The target is a DUF600 family protein from Aquimarina. Its binding site is formed mostly by strands, which expose aromatic and aliphatic side chains among charged ones, and by the loops beside them.

Target sequence: MKERIVENIKRLSLHDSILKKIDRIEDKLILTVDWAKIEDYTEKNIEEGLVLGNCRLTFYELNNESLTIDFRGTPGNENIAPKEIEFDIKLFKEWLILDNKSVDENKYCLNGLIDYENKYGWLDWNFYFSKFELSWNNYITWEEWRNGKIVKKE

The starting design is a helical minibinder of 93 residues: MEETYEEIVLKRKAKAAVRMVLEGQVPEEEILEKLSPEEKELFEELIELFEAAGSDDEAIEEVLDELPADEEAGRRIREVLSEIIDEGHKRAQ

The predicted pose of the binder on its target:
Amino acid sequence: MKERIVENIKRLSLHDSILKKIDRIEDKLILTVDWAKIEDYTEKNIEEGLVLGNCRLTFYELNNESLTIDFRGTPGNENIAPKEIEFDIKLFKEWLILDNKSVDENKYCLNGLIDYENKYGWLDWNFYFSKFELSWNNYITWEEWRNGKIVKKE
Amino acid sequence: MEETYEEIVLKRKAKAAVRMVLEGQVPEEEILEKLSPEEKELFEELIELFEAAGSDDEAIEEVLDELPADEEAGRRIREVLSEIIDEGHKRAQ
Repeated sequence: MKERIVENIKRLSLHDSILKKIDRIEDKLILTVDWAKIEDYTEKNIEEGLVLGNCRLTFYELNNESLTIDFRGTPGNENIAPKEIEFDIKLFKEWLILDNKSVDENKYCLNGLIDYENKYGWLDWNFYFSKFELSWNNYITWEEWRNGKIVKKE
Repeated sequence: MEETYEEIVLKRKAKAAVRMVLEGQVPEEEILEKLSPEEKELFEELIELFEAAGSDDEAIEEVLDELPADEEAGRRIREVLSEIIDEGHKRAQ
């Protein structure tokens, strides 16, 4: 199957996807994500959503990166102020992404649970960029996914 | 029978919730109040197994995978545990 490359992220959902790998090369951020979904993917032969096997999200000219952990998601911790933290690749071991948000085509936010200094919190990972590319080789349709299929990797 | 994506994700969330309970970040009452009497009894037995697993993620997963023959109660417990993660996400928004 030929690799596909798309520069628009509006229909991409990372809800309940797995971040498998992070590559930082100068000011470029490359995320390898399993189980990303494209809603309403339409080409002449495909008229439904897709679930992607290991896809790559490439963000060019990464800037204004911030990471904030919020502990207020658990009962009894409502008085703990959110904390800005430094990027550490160890925080993202097979990271389950709970949500993603694209703002104005130049800002992205990823949210998910991390274990930070032996306490779980909800991380907001925010950054700006000049260009985005999404690429993948393997996929299944949403119908196949609803029937219990899992994307096989080559 | 292979696990679906949804089952895999639910188990990942349940495992994290177990870690939160064991570390005192989430009180057991948050789980227990959502369970029926039979489900509560099962969860109380599971807590001892989770405590024995400690911070060993693979051991916790084994307990979650090997819930007693009552699959309905075990499934409910995993669902209630995973809800802790999703509800926390909403609160942190």

All structures and effects on binding described here come from computation, not experiment.

The binder presents mainly helices 1 and 5. Helix 1 runs past target W35, D16 and L96 to Y120, while helix 5 lies against target L98, L113 and W122. Each step edits the template, meaning the best design so far.

Step 1, I8M+E23P+E30L+Q93N, ranks level with the starting design. M8 grazes target W35, P23 gives up a faint contact with target N118, L30 rests on target P75 as the glutamate does, and N93 hydrogen bonds to target N111. Elsewhere, binder R12 gains target I18, but M20 loses target L113 and I85 its backbone bond to target W122. Gains and losses may cancel, and the edits are not kept.

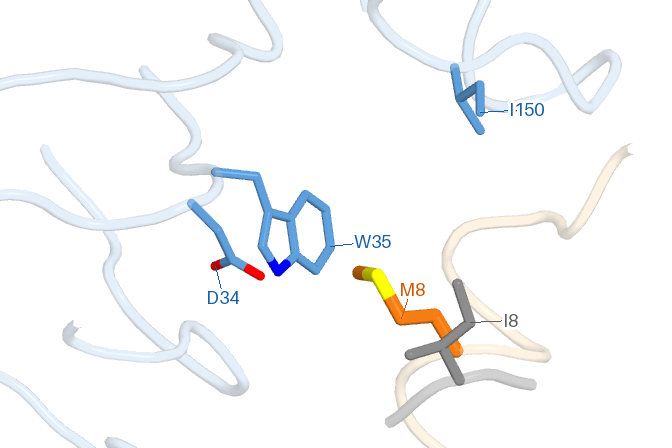
I8M near target D34, W35 and I150, with the old side chain in gray, the new one in orange and target residues in blue. Dashes in these pictures mark polar contacts in a single prediction; only those that persist from model to model count as bonds in the text.

In step 2, D86I leaves predicted binding about the same. The aspartate in helix 5 only brushes target L98, and the isoleucine finds no lasting contact, so the added hydrophobic surface appears to go unused. The template stands.

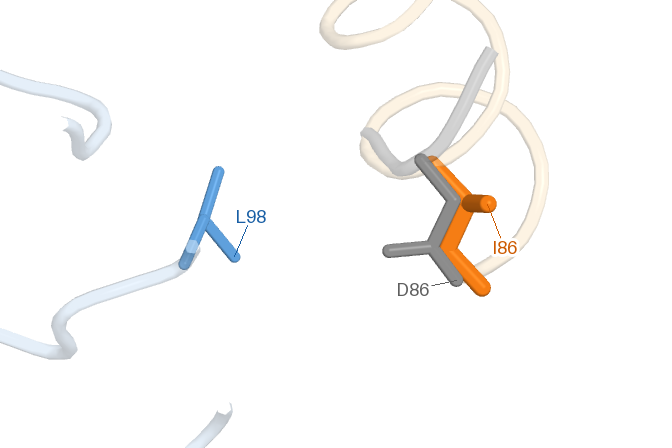
D86I beside target L98.

Step 3 makes E23R, and the design ranks higher. At this position in helix 1, glutamate scarcely reaches target N118. Arginine forms a salt bridge with target D115, hydrogen bonds to both the backbone and side chain of N118, and lies against N118 and Y120. Its length and positive, hydrogen-donating tip probably suit a patch where an acid is poorly matched to the target's aspartate. Because the edit is made alone, the gain can be assigned to it, and R23 enters the template.

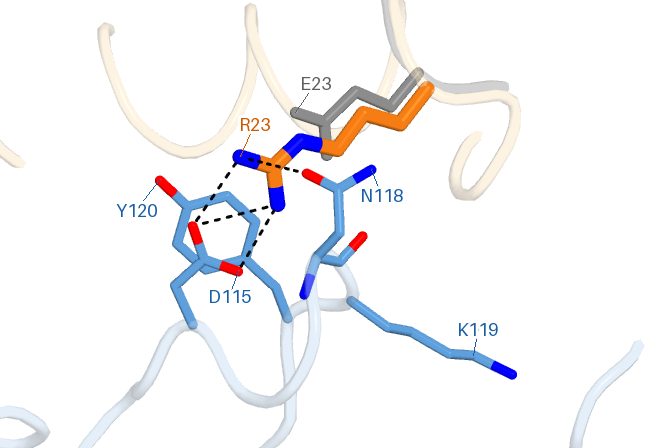
E23R with target D115, N118, K119 and Y120.

Step 4, E6W+E30I+I85L+Q93S, gives a poorer predicted binder. In helix 5, I85 contacts target L98 and L113 and bonds through its backbone to W122, whereas leucine retains only L113. I30 has less contact with target P75, and S93 loses a light touch on target N111. Although W6 settles against target W145, binder V9, A16 and M20 each lose packing. A changed fit at position 85 could shift both helices, but no edit is isolated. All are discarded.

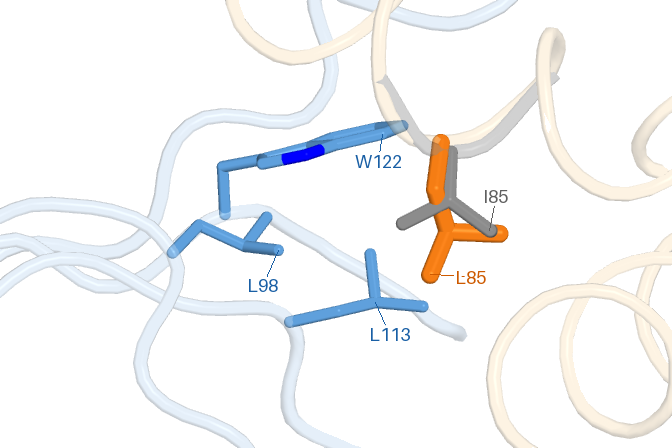
I85L with target L98, L113 and W122.

With M1G+E3L+E30Y+A92V, step 5 is expected to yield a stronger binder. Near the end of helix 5, valine keeps the alanine's contacts with target D70 and W122 and also reaches R72. Y30 takes over the glutamate's place on target P75, position 1 stays free, and position 3 still only skims target I150. Fuller packing at 92 is a plausible cause, though the credit belongs to the set. All four edits are carried forward.

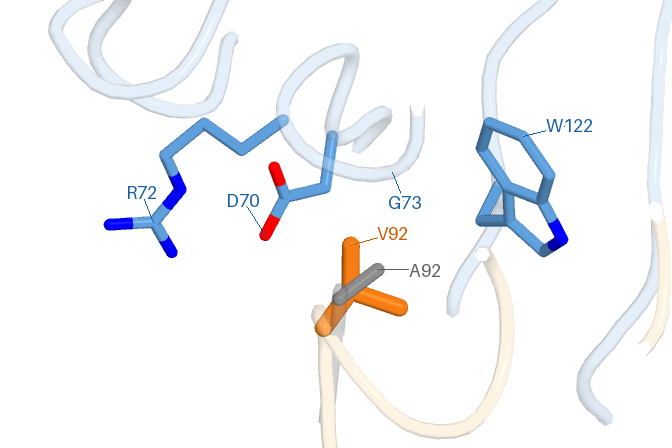
A92V with target D70, R72, G73 and W122.

V9T, in step 6, makes no clear difference to the ranking. Threonine is branched much like valine, and in helix 1 it preserves the contacts with target D16 and L96 while adding W35. The similar shape probably explains the tolerance. The template retains V9.

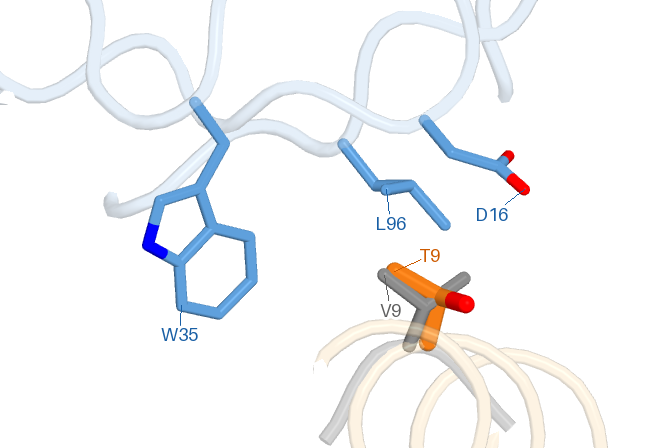
V9T among target D16, W35 and L96.

Step 7 combines L3E+R12I+R19N+Y30M and is an equally good predicted binder. In helix 1, R12 bonds to the backbone of target E94, and isoleucine trades that for nonpolar contact with target L96. N19 reproduces the arginine's hydrogen bond and packing with target Y120, M30 stays on target P75, and position 3 remains marginal. Contacts are largely preserved or replaced, and none of the edits is adopted.

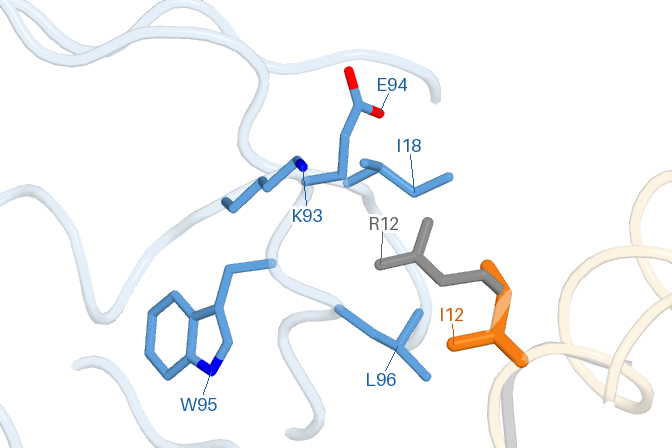
R12I near target I18, E94, W95 and L96.

In step 8, E2L+Y30H+I85F+R91K ranks far lower. In the template, E2 is peripheral, Y30 meets target P75, I85 fits against target L98 and L113, and R91 bonds to the backbone of target G73. The variant cannot be placed reliably on the target, so there are no new contacts to explain the drop. A phenyl ring may be too bulky at 85, but that is conjecture. The template is unchanged.

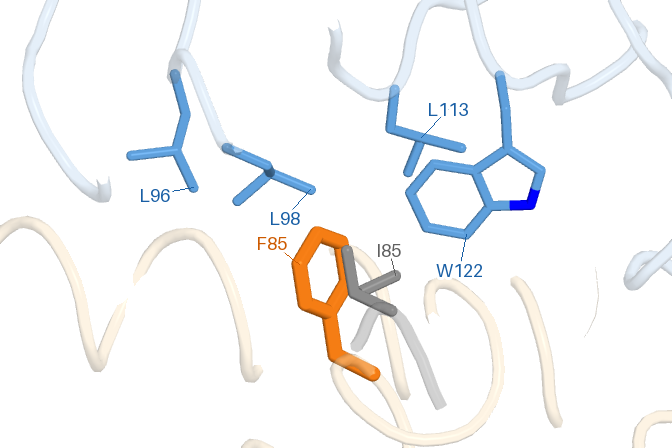
I85F with target L96, L98, L113 and W122.

Step 9, Y5R+M20G+Q25E+V92S, is expected to produce a much weaker binder. From helix 1, M20 spans target L113, Y120 and W122, and glycine leaves only a trace of contact with Y120. In the following loop, E25 meets target K119 but loses the glutamine's hold on T74 and Y120. S92 no longer reaches target R72. R5 loses target W145 while gaining a salt bridge to D34 and a backbone bond to V151. These new polar links apparently cannot repay the lost packing, and glycine may also destabilize the helix. The set is dropped.

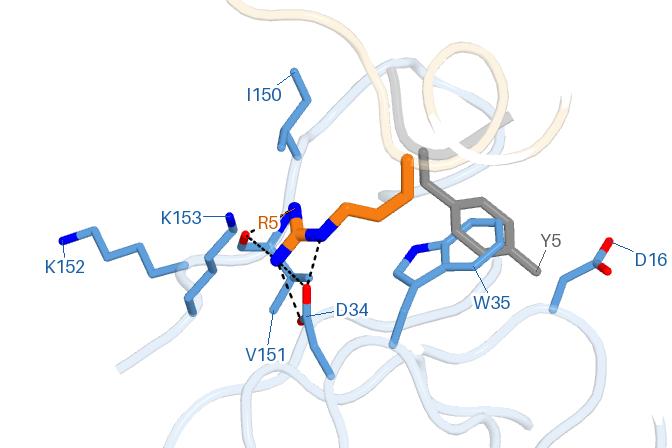
Y5R near target D34, W35, V151 and K153.

For step 10, D70A in the binder leaves the ranking about where it is. This loop residue, distinct from the target's D70, has no persistent contact with the target in either form. The aspartate stays.

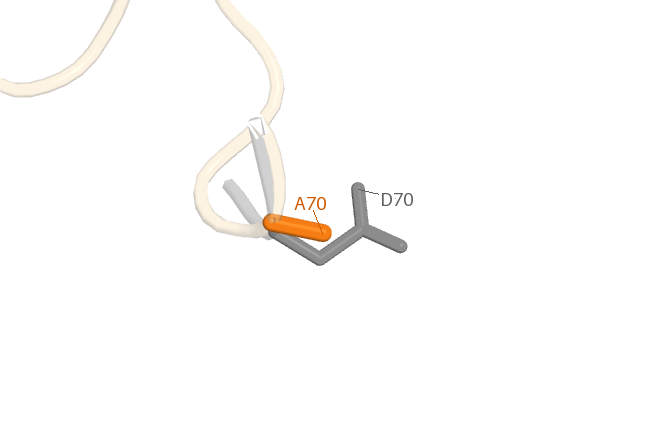
Binder edit D70A, with no target residue close enough to draw.

Step 11 tries P68A, with no appreciable change in predicted binding. Neither proline nor alanine engages the target from this loop. Binder R91 picks up target P75 without evident benefit, and P68 is retained.

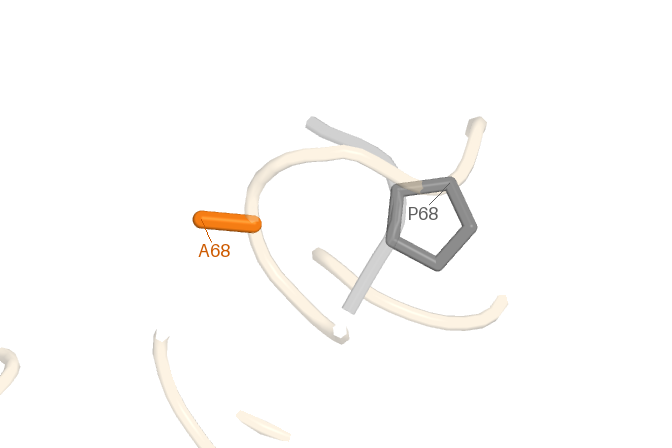
P68A, with the old binder laid onto the new pose and no target residue near enough to show.

K90R, in step 12, ranks alongside the template and is not kept. Position 90 belongs to helix 5, yet neither basic side chain holds on to the target. A residue can sit in a binding helix without joining the interface.

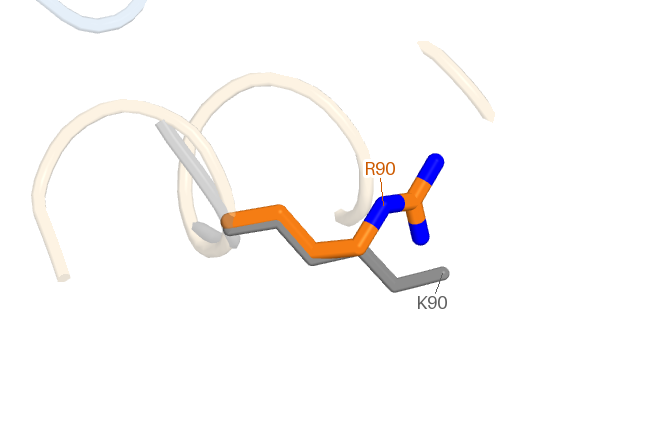
K90R, with no target residue within drawing distance.

Step 13 introduces R23E+Q25L+H89A+V92S, and the result is a poorer predicted binder. Returning to glutamate at 23 removes that position's salt bridge to target D115 and its hydrogen bonds to N118. L25 exchanges the backbone bond to target Y120 for bonds to T74 and N77. In helix 5, A89 keeps target L98 but loses N111 and W122, while S92 loses target R72 and bonds to N111. Binder R19 now pairs with target D115, apparently without making up the difference. Step 3 suggests that losing R23 accounts for part of the decline. The edits are rejected.

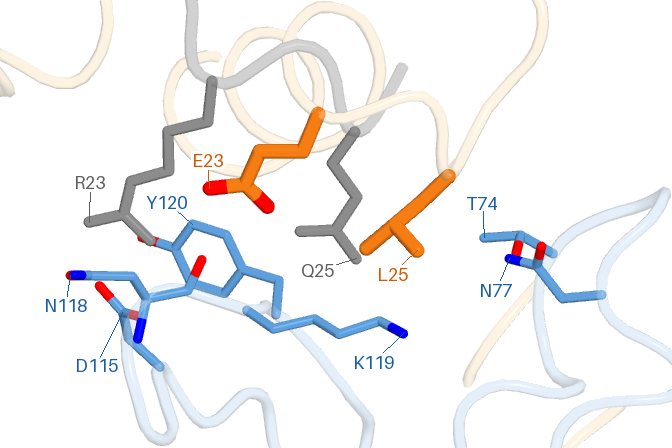
Q25L and R23E near target T74, N77, D115, N118, K119 and Y120.

In step 14, M20L+R23E+Q25R+H89E ranks much lower. Leucine at 20 retains target W122 but not L113 or Y120, and E23 again forfeits target D115 and N118. E89 loses target W122 and brings a negative charge close to target D99, which is probably repulsive. R25 bonds to the backbones of target F71 and Y120, but an arginine here does not seem to make up for the combined losses. The template stays as it is.

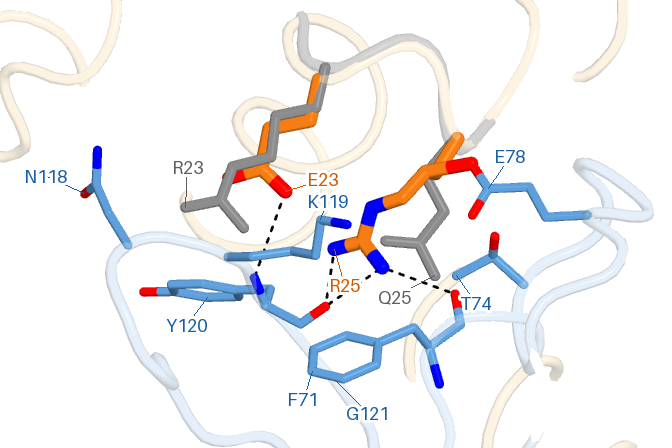
Q25R and R23E near target F71, T74, N118, K119 and Y120, with the old binder laid onto the new pose.

Step 16's numbering aside, V92L is step 15, and it is expected to bind about as well as the template. Leucine keeps the valine's contacts with target D70, R72 and W122 and adds G73. Nearby, binder H89 leaves target W122 and gains contacts with D99 and N111. There seems to be room for a larger aliphatic side chain but no net reward, so V92 remains.

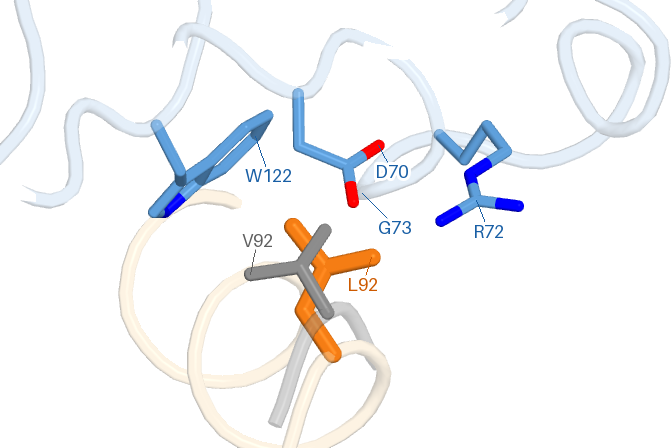
V92L with target D70, R72, G73 and W122.

Y5F+Q25V+I85V+G88Y makes step 16 a far poorer predicted binder. F5 keeps target W35 but swaps W145 for K153. V25 loses target T74 and the bond to the Y120 backbone, and the shorter V85 holds only target L98. Y88 presses on target G73 and W122, which glycine hardly touches. Its bulk may displace that side of the binder, since V26 and Y30 also lose target T74 and P75, but the edits cannot be judged separately. None is kept.

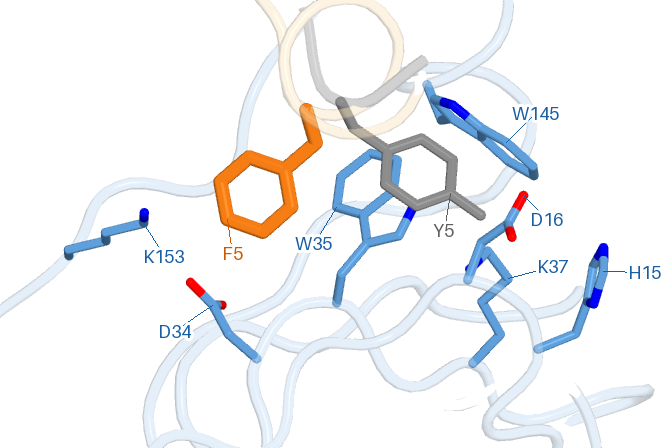
Y5F near target D16, W35, W145 and K153.

Step 17, Q93T, ranks about the same as the template. The terminal glutamine hydrogen bonds to target K101, while threonine has no stable partner. A bond at a chain end, probably mobile and exposed to water, appears to be worth little. Q93 stays.

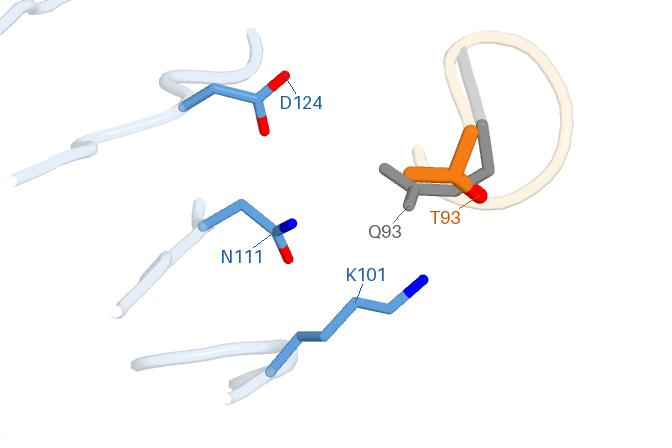
Q93T near target K101, N111 and D124.

The best design is therefore the template from step 5, which carries M1G+E3L+E23R+E30Y+A92V. It ranks higher than the starting design, and its interface is predicted with confidence.

Final sequence: GELTYEEIVLKRKAKAAVRMVLRGQVPEEYILEKLSPEEKELFEELIELFEAAGSDDEAIEEVLDELPADEEAGRRIREVLSEIIDEGHKRVQ

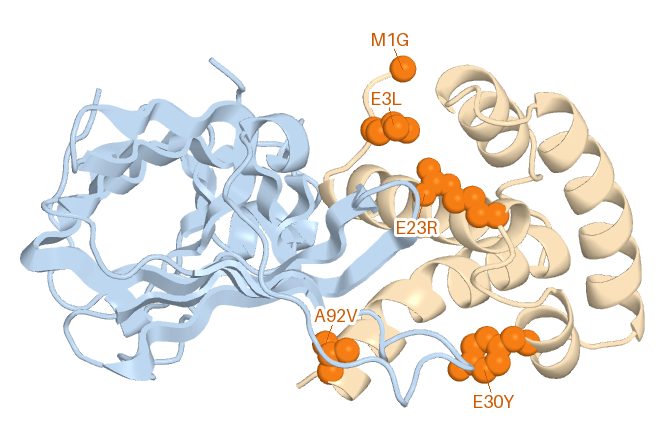
The whole final complex, with the target in pale blue, the binder in pale orange and side chains that differ from the start as orange spheres.

Against this target, the predictions favor close packing over the strands, bordered by well-matched polar contacts. The clearest preference is for arginine at binder position 23, facing target D115, N118 and Y120. Evidence from combined edits also supports a long, flexible methionine at 20 across target L113, Y120 and W122, isoleucine at 85 against target L98 and L113, and valine or leucine at 92 reaching target R72. On the same tentative basis, they favor glutamine at 25 for the target's T74 and Y120 backbone, histidine at 89 by target N111, and tyrosine at 5 on target W35 and W145. Binder K13 pairs with target D16, but its importance is untested.

Binder positions 9, 12, 19 and 30 accept some substitution, while the edits at 68, 70, 86, 90 and 93 offer no predicted gain. The predictions disfavor an acid at 23 and probably at 89, where each would lie near a target aspartate. They also caution against shrinking or reshaping the side chains at 20 and 85, using serine at 92 or adding bulk at 88, although these changes appear only alongside others.